The target is an isochorismatase-like domain-containing protein from Candidatus Roizmanbacteria.

Target sequence: MQSNKALLITDMIDVYIYGEKPLVPLESREKLILNIKKAINLARKKNIPIIYVNSAFRTTDPIYKLINYREQATEKLNESKVINDLKPTSKDLIVKKRGFDGFWQSNLDHLLKKMGITEIFLVGCQTDCCIRETAITGSQLGYDVFVLEDCCQTSREFGQIAALRFFSICTKDVINLAELQKKYFI

Starting binder sequence: SDKDIRTVILHIRYLLLHFRQVLEEARRRSGGGGDFEFTKEDKMMLKYLIEDIEFKLRFLKAVIEEAIKQ

Backbone model:
Amino acid sequence: MQSNKALLITDMIDVYIYGEKPLVPLESREKLILNIKKAINLARKKNIPIIYVNSAFRTTDPIYKLINYREQATEKLNESKVINDLKPTSKDLIVKKRGFDGFWQSNLDHLLKKMGITEIFLVGCQTDCCIRETAITGSQLGYDVFVLEDCCQTSREFGQIAALRFFSICTKDVINLAELQKKYFI
Amino acid sequence: SDKDIRTVILHIRYLLLHFRQVLEEARRRSGGGGDFEFTKEDKMMLKYLIEDIEFKLRFLKAVIEEAIKQ
Repeated sequence: MQSNKALLITDMIDVYIYGEKPLVPLESREKLILNIKKAINLARKKNIPIIYVNSAFRTTDPIYKLINYREQATEKLNESKVINDLKPTSKDLIVKKRGFDGFWQSNLDHLLKKMGITEIFLVGCQTDCCIRETAITGSQLGYDVFVLEDCCQTSREFGQIAALRFFSICTKDVINLAELQKKYFI
Repeated sequence: SDKDIRTVILHIRYLLLHFRQVLEEARRRSGGGGDFEFTKEDKMMLKYLIEDIEFKLRFLKAVIEEAIKQ
């Protein structure tokens, strides 16, 4: 039976987590990974599709030229590899995005529509960048967007507070793992 | 592409909505008048939002310039 729900794991990749300028605070890293593992396990128990949405910038694109970090995930360097602790299985799907927004020049919308997905559950990093932009675009495209607040993190100062306050504008709800288990992945 | 332009404009619009929320909350705390004050947290949020808006405007400009070349 096909699910109308999908778990989207955003940018949990080696260069962003373990690179020179991590996108998640060091003190939050282990808890974030543990919580995302819990979300993955819940999704697997209920046969809810898992989609990894990973940055794979093209070096000729305008956005890449504007972002001044040397350790950006590009399509040429295989730096978009998901961290080992969250390694995808052969049943999982992987989408490459060419910007912060998971829908940016990617096949994400096509894939979700083909699968009959209407509800997307966002985890990963950064809460105030790729998660927020994906939520905005997903809502505009007609998806019910849920952000798991205990499964998202950012190293940008003030960014976690700012994003969590703004999600009421562009998401169906902000939830946590307990609510996911009790109300959504049932 | 036109889709790309619309998407960046959408994101800028949402950042401006967040900006508006800061103003409305500050005004509400002062009883609804136009002579209201910002807290330190309000100013930190405004600074954060303007930096994001600045990046998005530069990105929008680049996307439009690319579309004109095509």

All structures here are predicted, and every verdict on binding is computed from their interfaces rather than measured.

What happens with Q to K at position 21, in the binder's first helix? Predicted affinity is about the same. Glutamine rests against target I169, whereas lysine hydrogen-bonds to target S168, apparently an even trade. The starting design remains the baseline, the best design so far, on which each step builds.

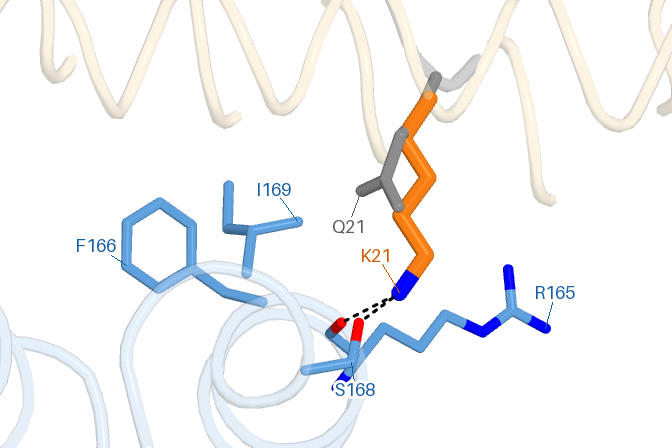
Q to K at position 21, with the old side chain gray, the new one orange, and target R165, F166, S168 and I169 blue. These views use one predicted model apiece and draw its polar contacts as dashes; the text goes by what most predictions agree on, which may be fewer bonds.

How does H to R at position 11 fare with F to A at position 59, in the second helix? Predicted affinity is far lower, and the pair is dropped. Binder H11 hydrogen-bonds to target D101 and T137, while binder F59 lies against target I63, L66 and W104. Alanine would give up much of that hydrophobic contact, but the variant cannot be placed reliably, so the cause is uncertain.

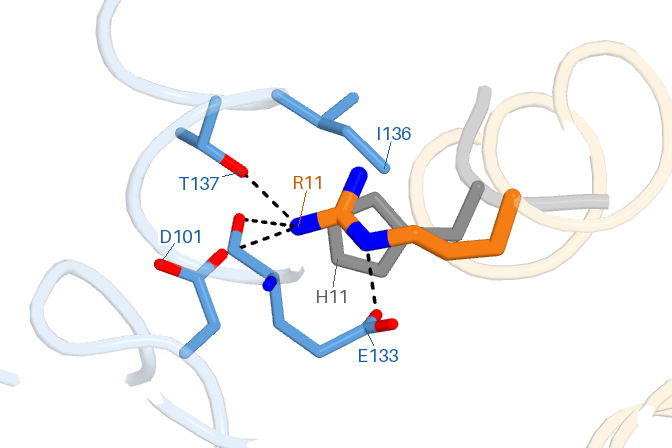
H to R at position 11, near target D101, E133, I136 and T137.

What about D to H at position 4 with R to H at position 58, one in each helix? This step is predicted to impair binding and is discarded. Binder H4 still touches target W104 but loses aspartate's hydrogen bond to target Q105. Binder H58 leans on target L66, which arginine only grazes. Either substitution could be responsible.

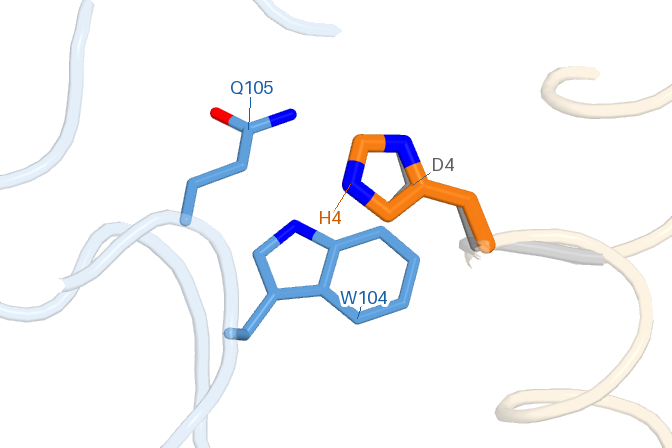
D to H at position 4, beside target W104 and Q105.

What if H to R at position 11 comes with H to L at position 18, also in the first helix? Predicted affinity is lower, so the baseline stands. Arginine forms salt bridges with target D101 and E133, and leucine touches target R165 as well as F166. Other contacts shift, however, and binder E41 loses its salt bridge to target R165. New charge pairs need not improve the interface as a whole.

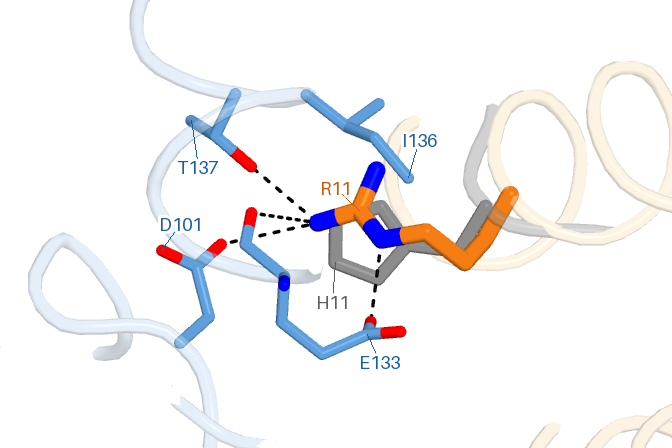
H to R at position 11, among target D101, E133, I136 and T137.

Does Y to Q at position 14, midway along the first helix, matter? Predicted binding hardly changes. Tyrosine contacts target I136, I169 and C170; glutamine keeps I136 and exchanges the others for F166, which may compensate. Tyrosine stays.

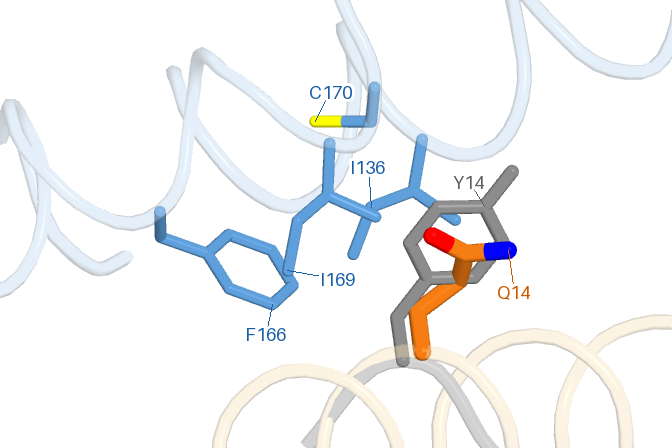
Y to Q at position 14, with target I136, F166, I169 and C170.

What follows from H to L at position 11 plus F to N at position 59? The pair is predicted to impair binding severely and is set aside. No dependable bound arrangement emerges. Leucine cannot make histidine's side-chain hydrogen bonds, and polar asparagine seems ill suited to target I63, L66 and W104. Both steps that remove binder F59 fare very badly, suggesting that the ring matters, though neither isolates it.

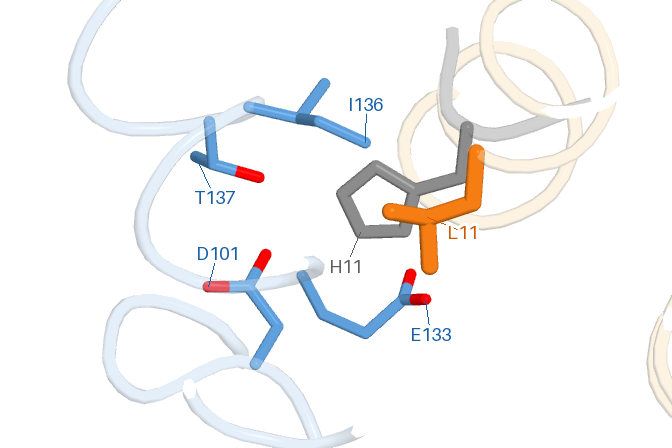
H to L at position 11, near target D101, E133, I136 and T137.

How does the second helix take M to F at position 45? Predicted affinity holds level, and methionine is retained. Both side chains lie against target F158, A162 and R165. The ring also reaches target I161, without evident benefit.

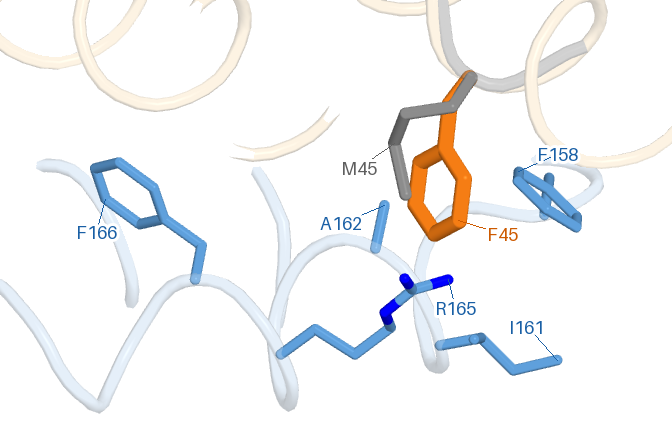
M to F at position 45, with target F158, I161, A162 and R165.

What comes of H to Y at position 11 with Y to H at position 48, in the second helix? This step is predicted to improve binding, and both substitutions enter the baseline. Binder Y11 keeps the hydrogen bond to target D101 but loses the one to T137. Binder H48, like the tyrosine it replaces, hydrogen-bonds to target D128 and touches R156, G159 and A162. Each site still offers a polar ring to an aspartate, and the contacts do not explain the gain or show which substitution supplies it.

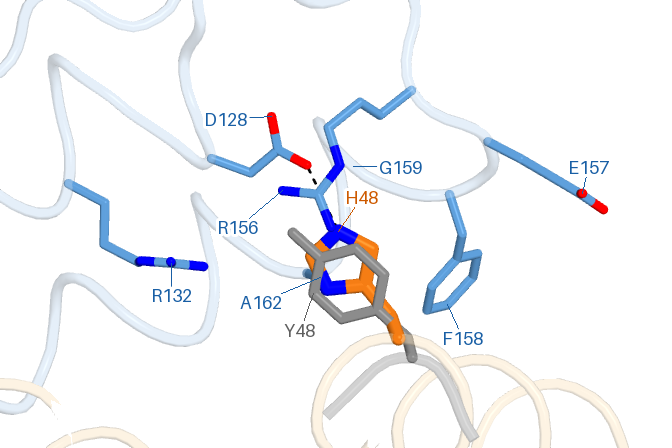
Y to H at position 48, with target D128, R156, G159 and A162.

Does T to V at position 7, early in the first helix, make a difference? Predicted affinity is essentially unchanged, so threonine stays. These similarly shaped residues both touch target W104, suggesting that the hydroxyl contributes little.

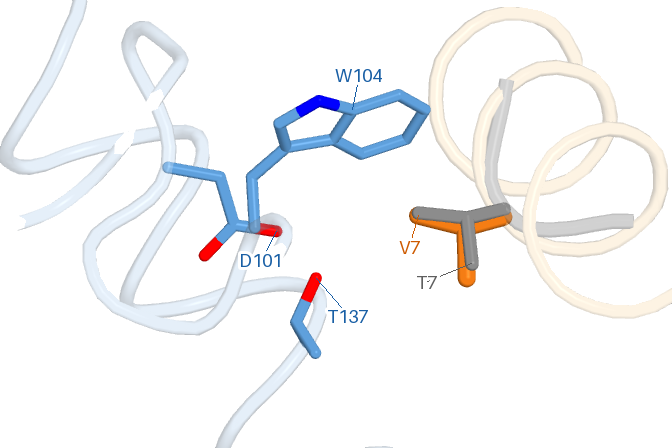
T to V at position 7, near target D101, W104 and T137.

And D to E at position 4? Predicted binding is much the same. The longer acid preserves both the contact with target W104 and the hydrogen bond to Q105. The baseline keeps aspartate.

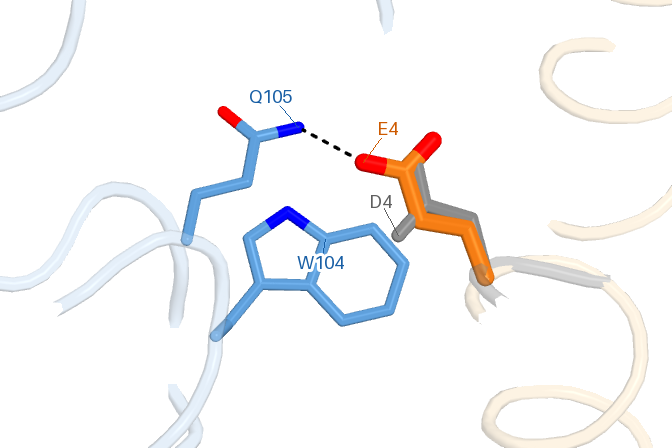
D to E at position 4, beside target W104 and Q105.

What does M to L at position 45 do? It leaves predicted affinity about where it is and is not adopted. Leucine covers target F158, A162 and R165 as methionine does, so this patch seems to accept several hydrophobic shapes.

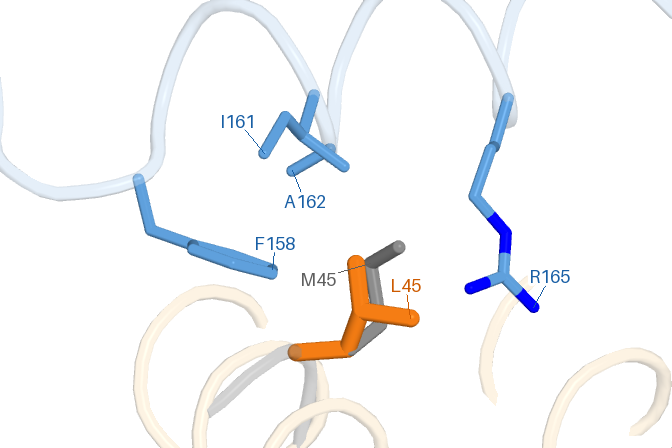
M to L at position 45, with target F158, I161, A162 and R165.

How about E to I at position 41, near the start of the second helix? There is no clear change in predicted binding, and glutamate remains. Isoleucine gives up the salt bridge to target R165 and only brushes F158. A new hydrogen bond from binder Q21 to target S168 may offset this, or the bridge may be worth little.

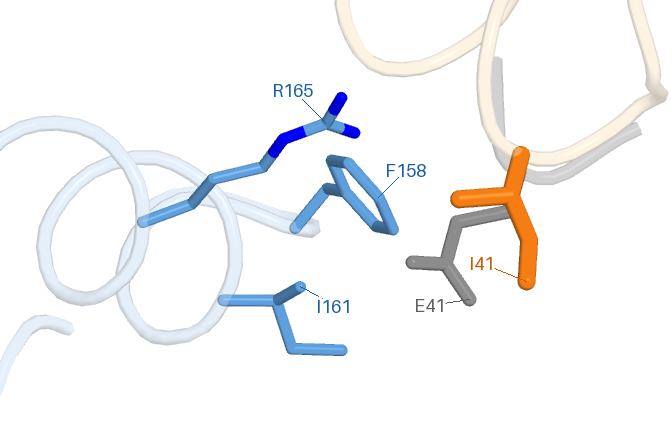
E to I at position 41, near target F158, I161 and R165.

What is the effect of D to Q at position 4? Predicted affinity is similar, and the baseline stands. Glutamine touches target W104 without hydrogen-bonding to Q105, so that bond appears dispensable. Its loss alone is therefore unlikely to explain the earlier setback involving binder H4.

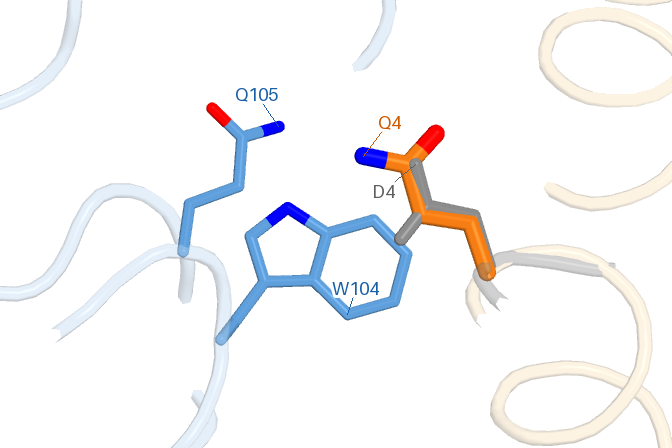
D to Q at position 4, beside target W104 and Q105.

Where does D to A at position 4 with H to Y at position 48 lead? Predicted affinity is lower, and neither is kept. Alanine retains only the contact with target W104, while the restored tyrosine hydrogen-bonds to target R132 as well as D128. The tolerance at position 4 hints that histidine is preferable at 48, but alanine is never tested alone.

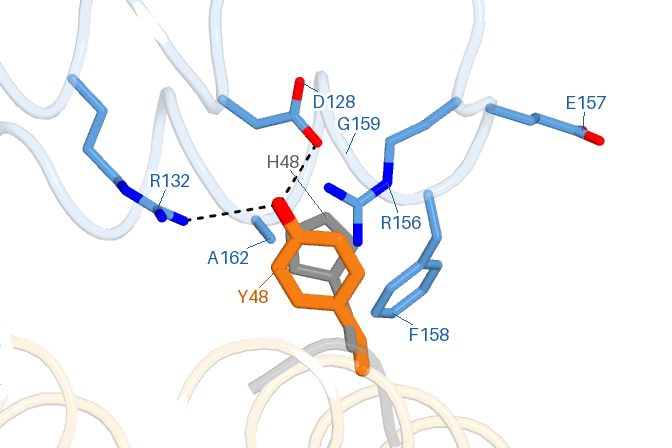
H to Y at position 48, with target D128, R132, R156 and A162.

What about M to K at position 45 with R to A at position 58? Together they are predicted to impair binding greatly and are dropped. The variant has no trustworthy placement. Lysine would bring positive charge to methionine's place beside target F158, A162 and R165, plausibly repelling that arginine. Binder R58 only skims target L66, but its loss could also matter.

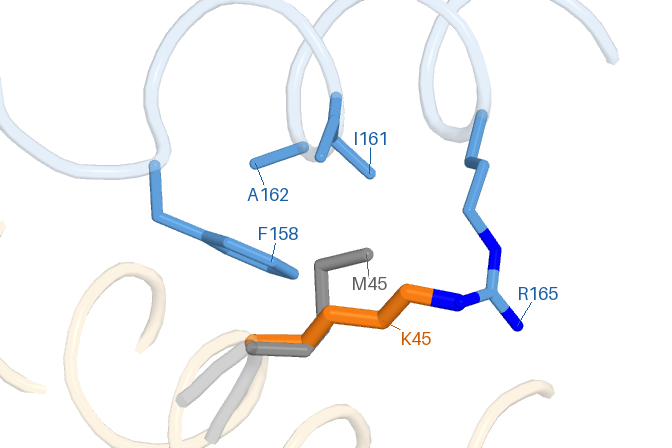
M to K at position 45, overlaid on the baseline's pose, with target F158, I161, A162 and R165.

How does H to F at position 18 turn out? Predicted affinity is higher, and phenylalanine joins the baseline. It keeps histidine's contacts with target R165 and F166 and adds I169, so a nonpolar ring probably suits this largely hydrophobic patch better. Elsewhere, binder L49 meets target F166 and binder H48 gains a hydrogen bond to target R156, while binder Y11 loses contact with target I136.

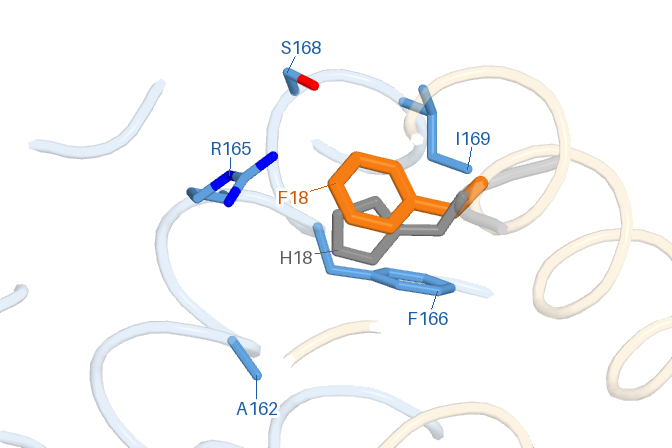
H to F at position 18, with target R165, F166 and I169.

What happens with H to S at position 48? The substitution is predicted to impair binding, so histidine stays. Serine still hydrogen-bonds to target R156 but loses the bond to D128 and the ring's packing against D128, R156 and A162. It is probably too short to fill the site. Binder F18 and L49 also lose their respective contacts with target I169 and F166.

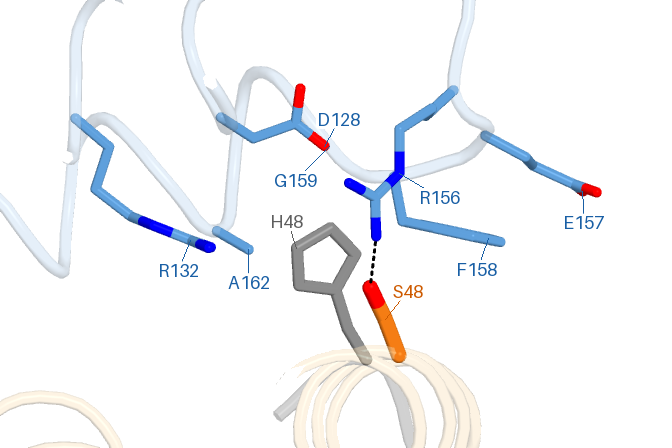
H to S at position 48, with target D128, R156 and A162.

What results from L to R at position 15, in the first helix, with R to A at position 58? Predicted affinity is far lower, and the pair is rejected. In the baseline, binder L15 touches target F166 and binder R58 touches target L66; the variant yields no reliable complex. Burying a charge at 15 could be costly, but both steps containing A58 fare very badly, so blame cannot be assigned.

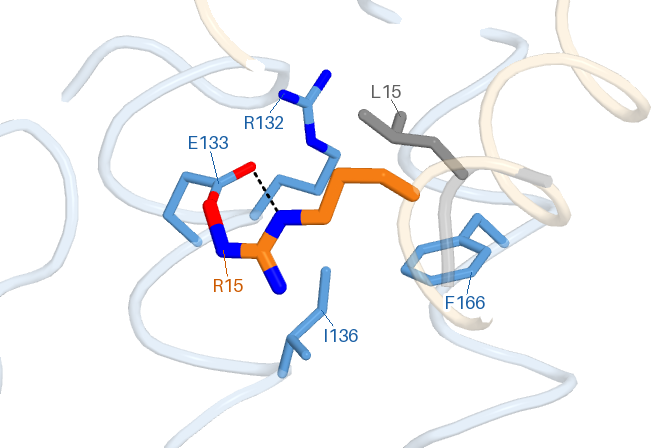
L to R at position 15, near target R132, E133, I136 and F166.

The best design carries H to Y at position 11, H to F at position 18 and Y to H at position 48. Its interface is confidently modelled, and its predicted affinity is far higher than the starting binder's.

Final sequence: SDKDIRTVILYIRYLLLFFRQVLEEARRRSGGGGDFEFTKEDKMMLKHLIEDIEFKLRFLKAVIEEAIKQ

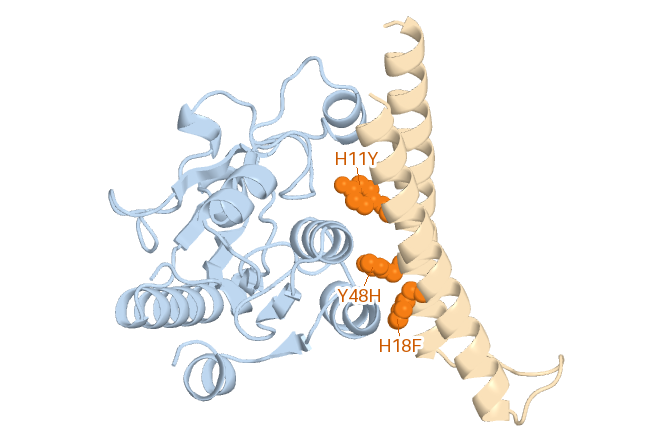
The final complex, with the target pale blue, the binder pale orange and the substituted side chains as orange spheres.

For this target, the predictions favor two helices that combine hydrophobic packing with polar rings facing aspartates: binder Y11 at target D101, and binder H48 at target D128 and R156. They favor phenylalanine at 18, against target F166 and I169, and probably at 59, against target I63, L66 and W104. Binder F55, against target L66, I67 and F100, and binder D52, salt-bridged to target R132 and R156, also line the interface, though neither is varied.

Binder position 45 accepts methionine, leucine or phenylalanine, and positions 4, 7, 14, 21 and 41 tolerate the single substitutions tried. The predictions argue against shrinking H48 to serine. On the weaker evidence of paired substitutions, they also discourage positive charge at 11, 15 or 45, and replacing F59 or R58.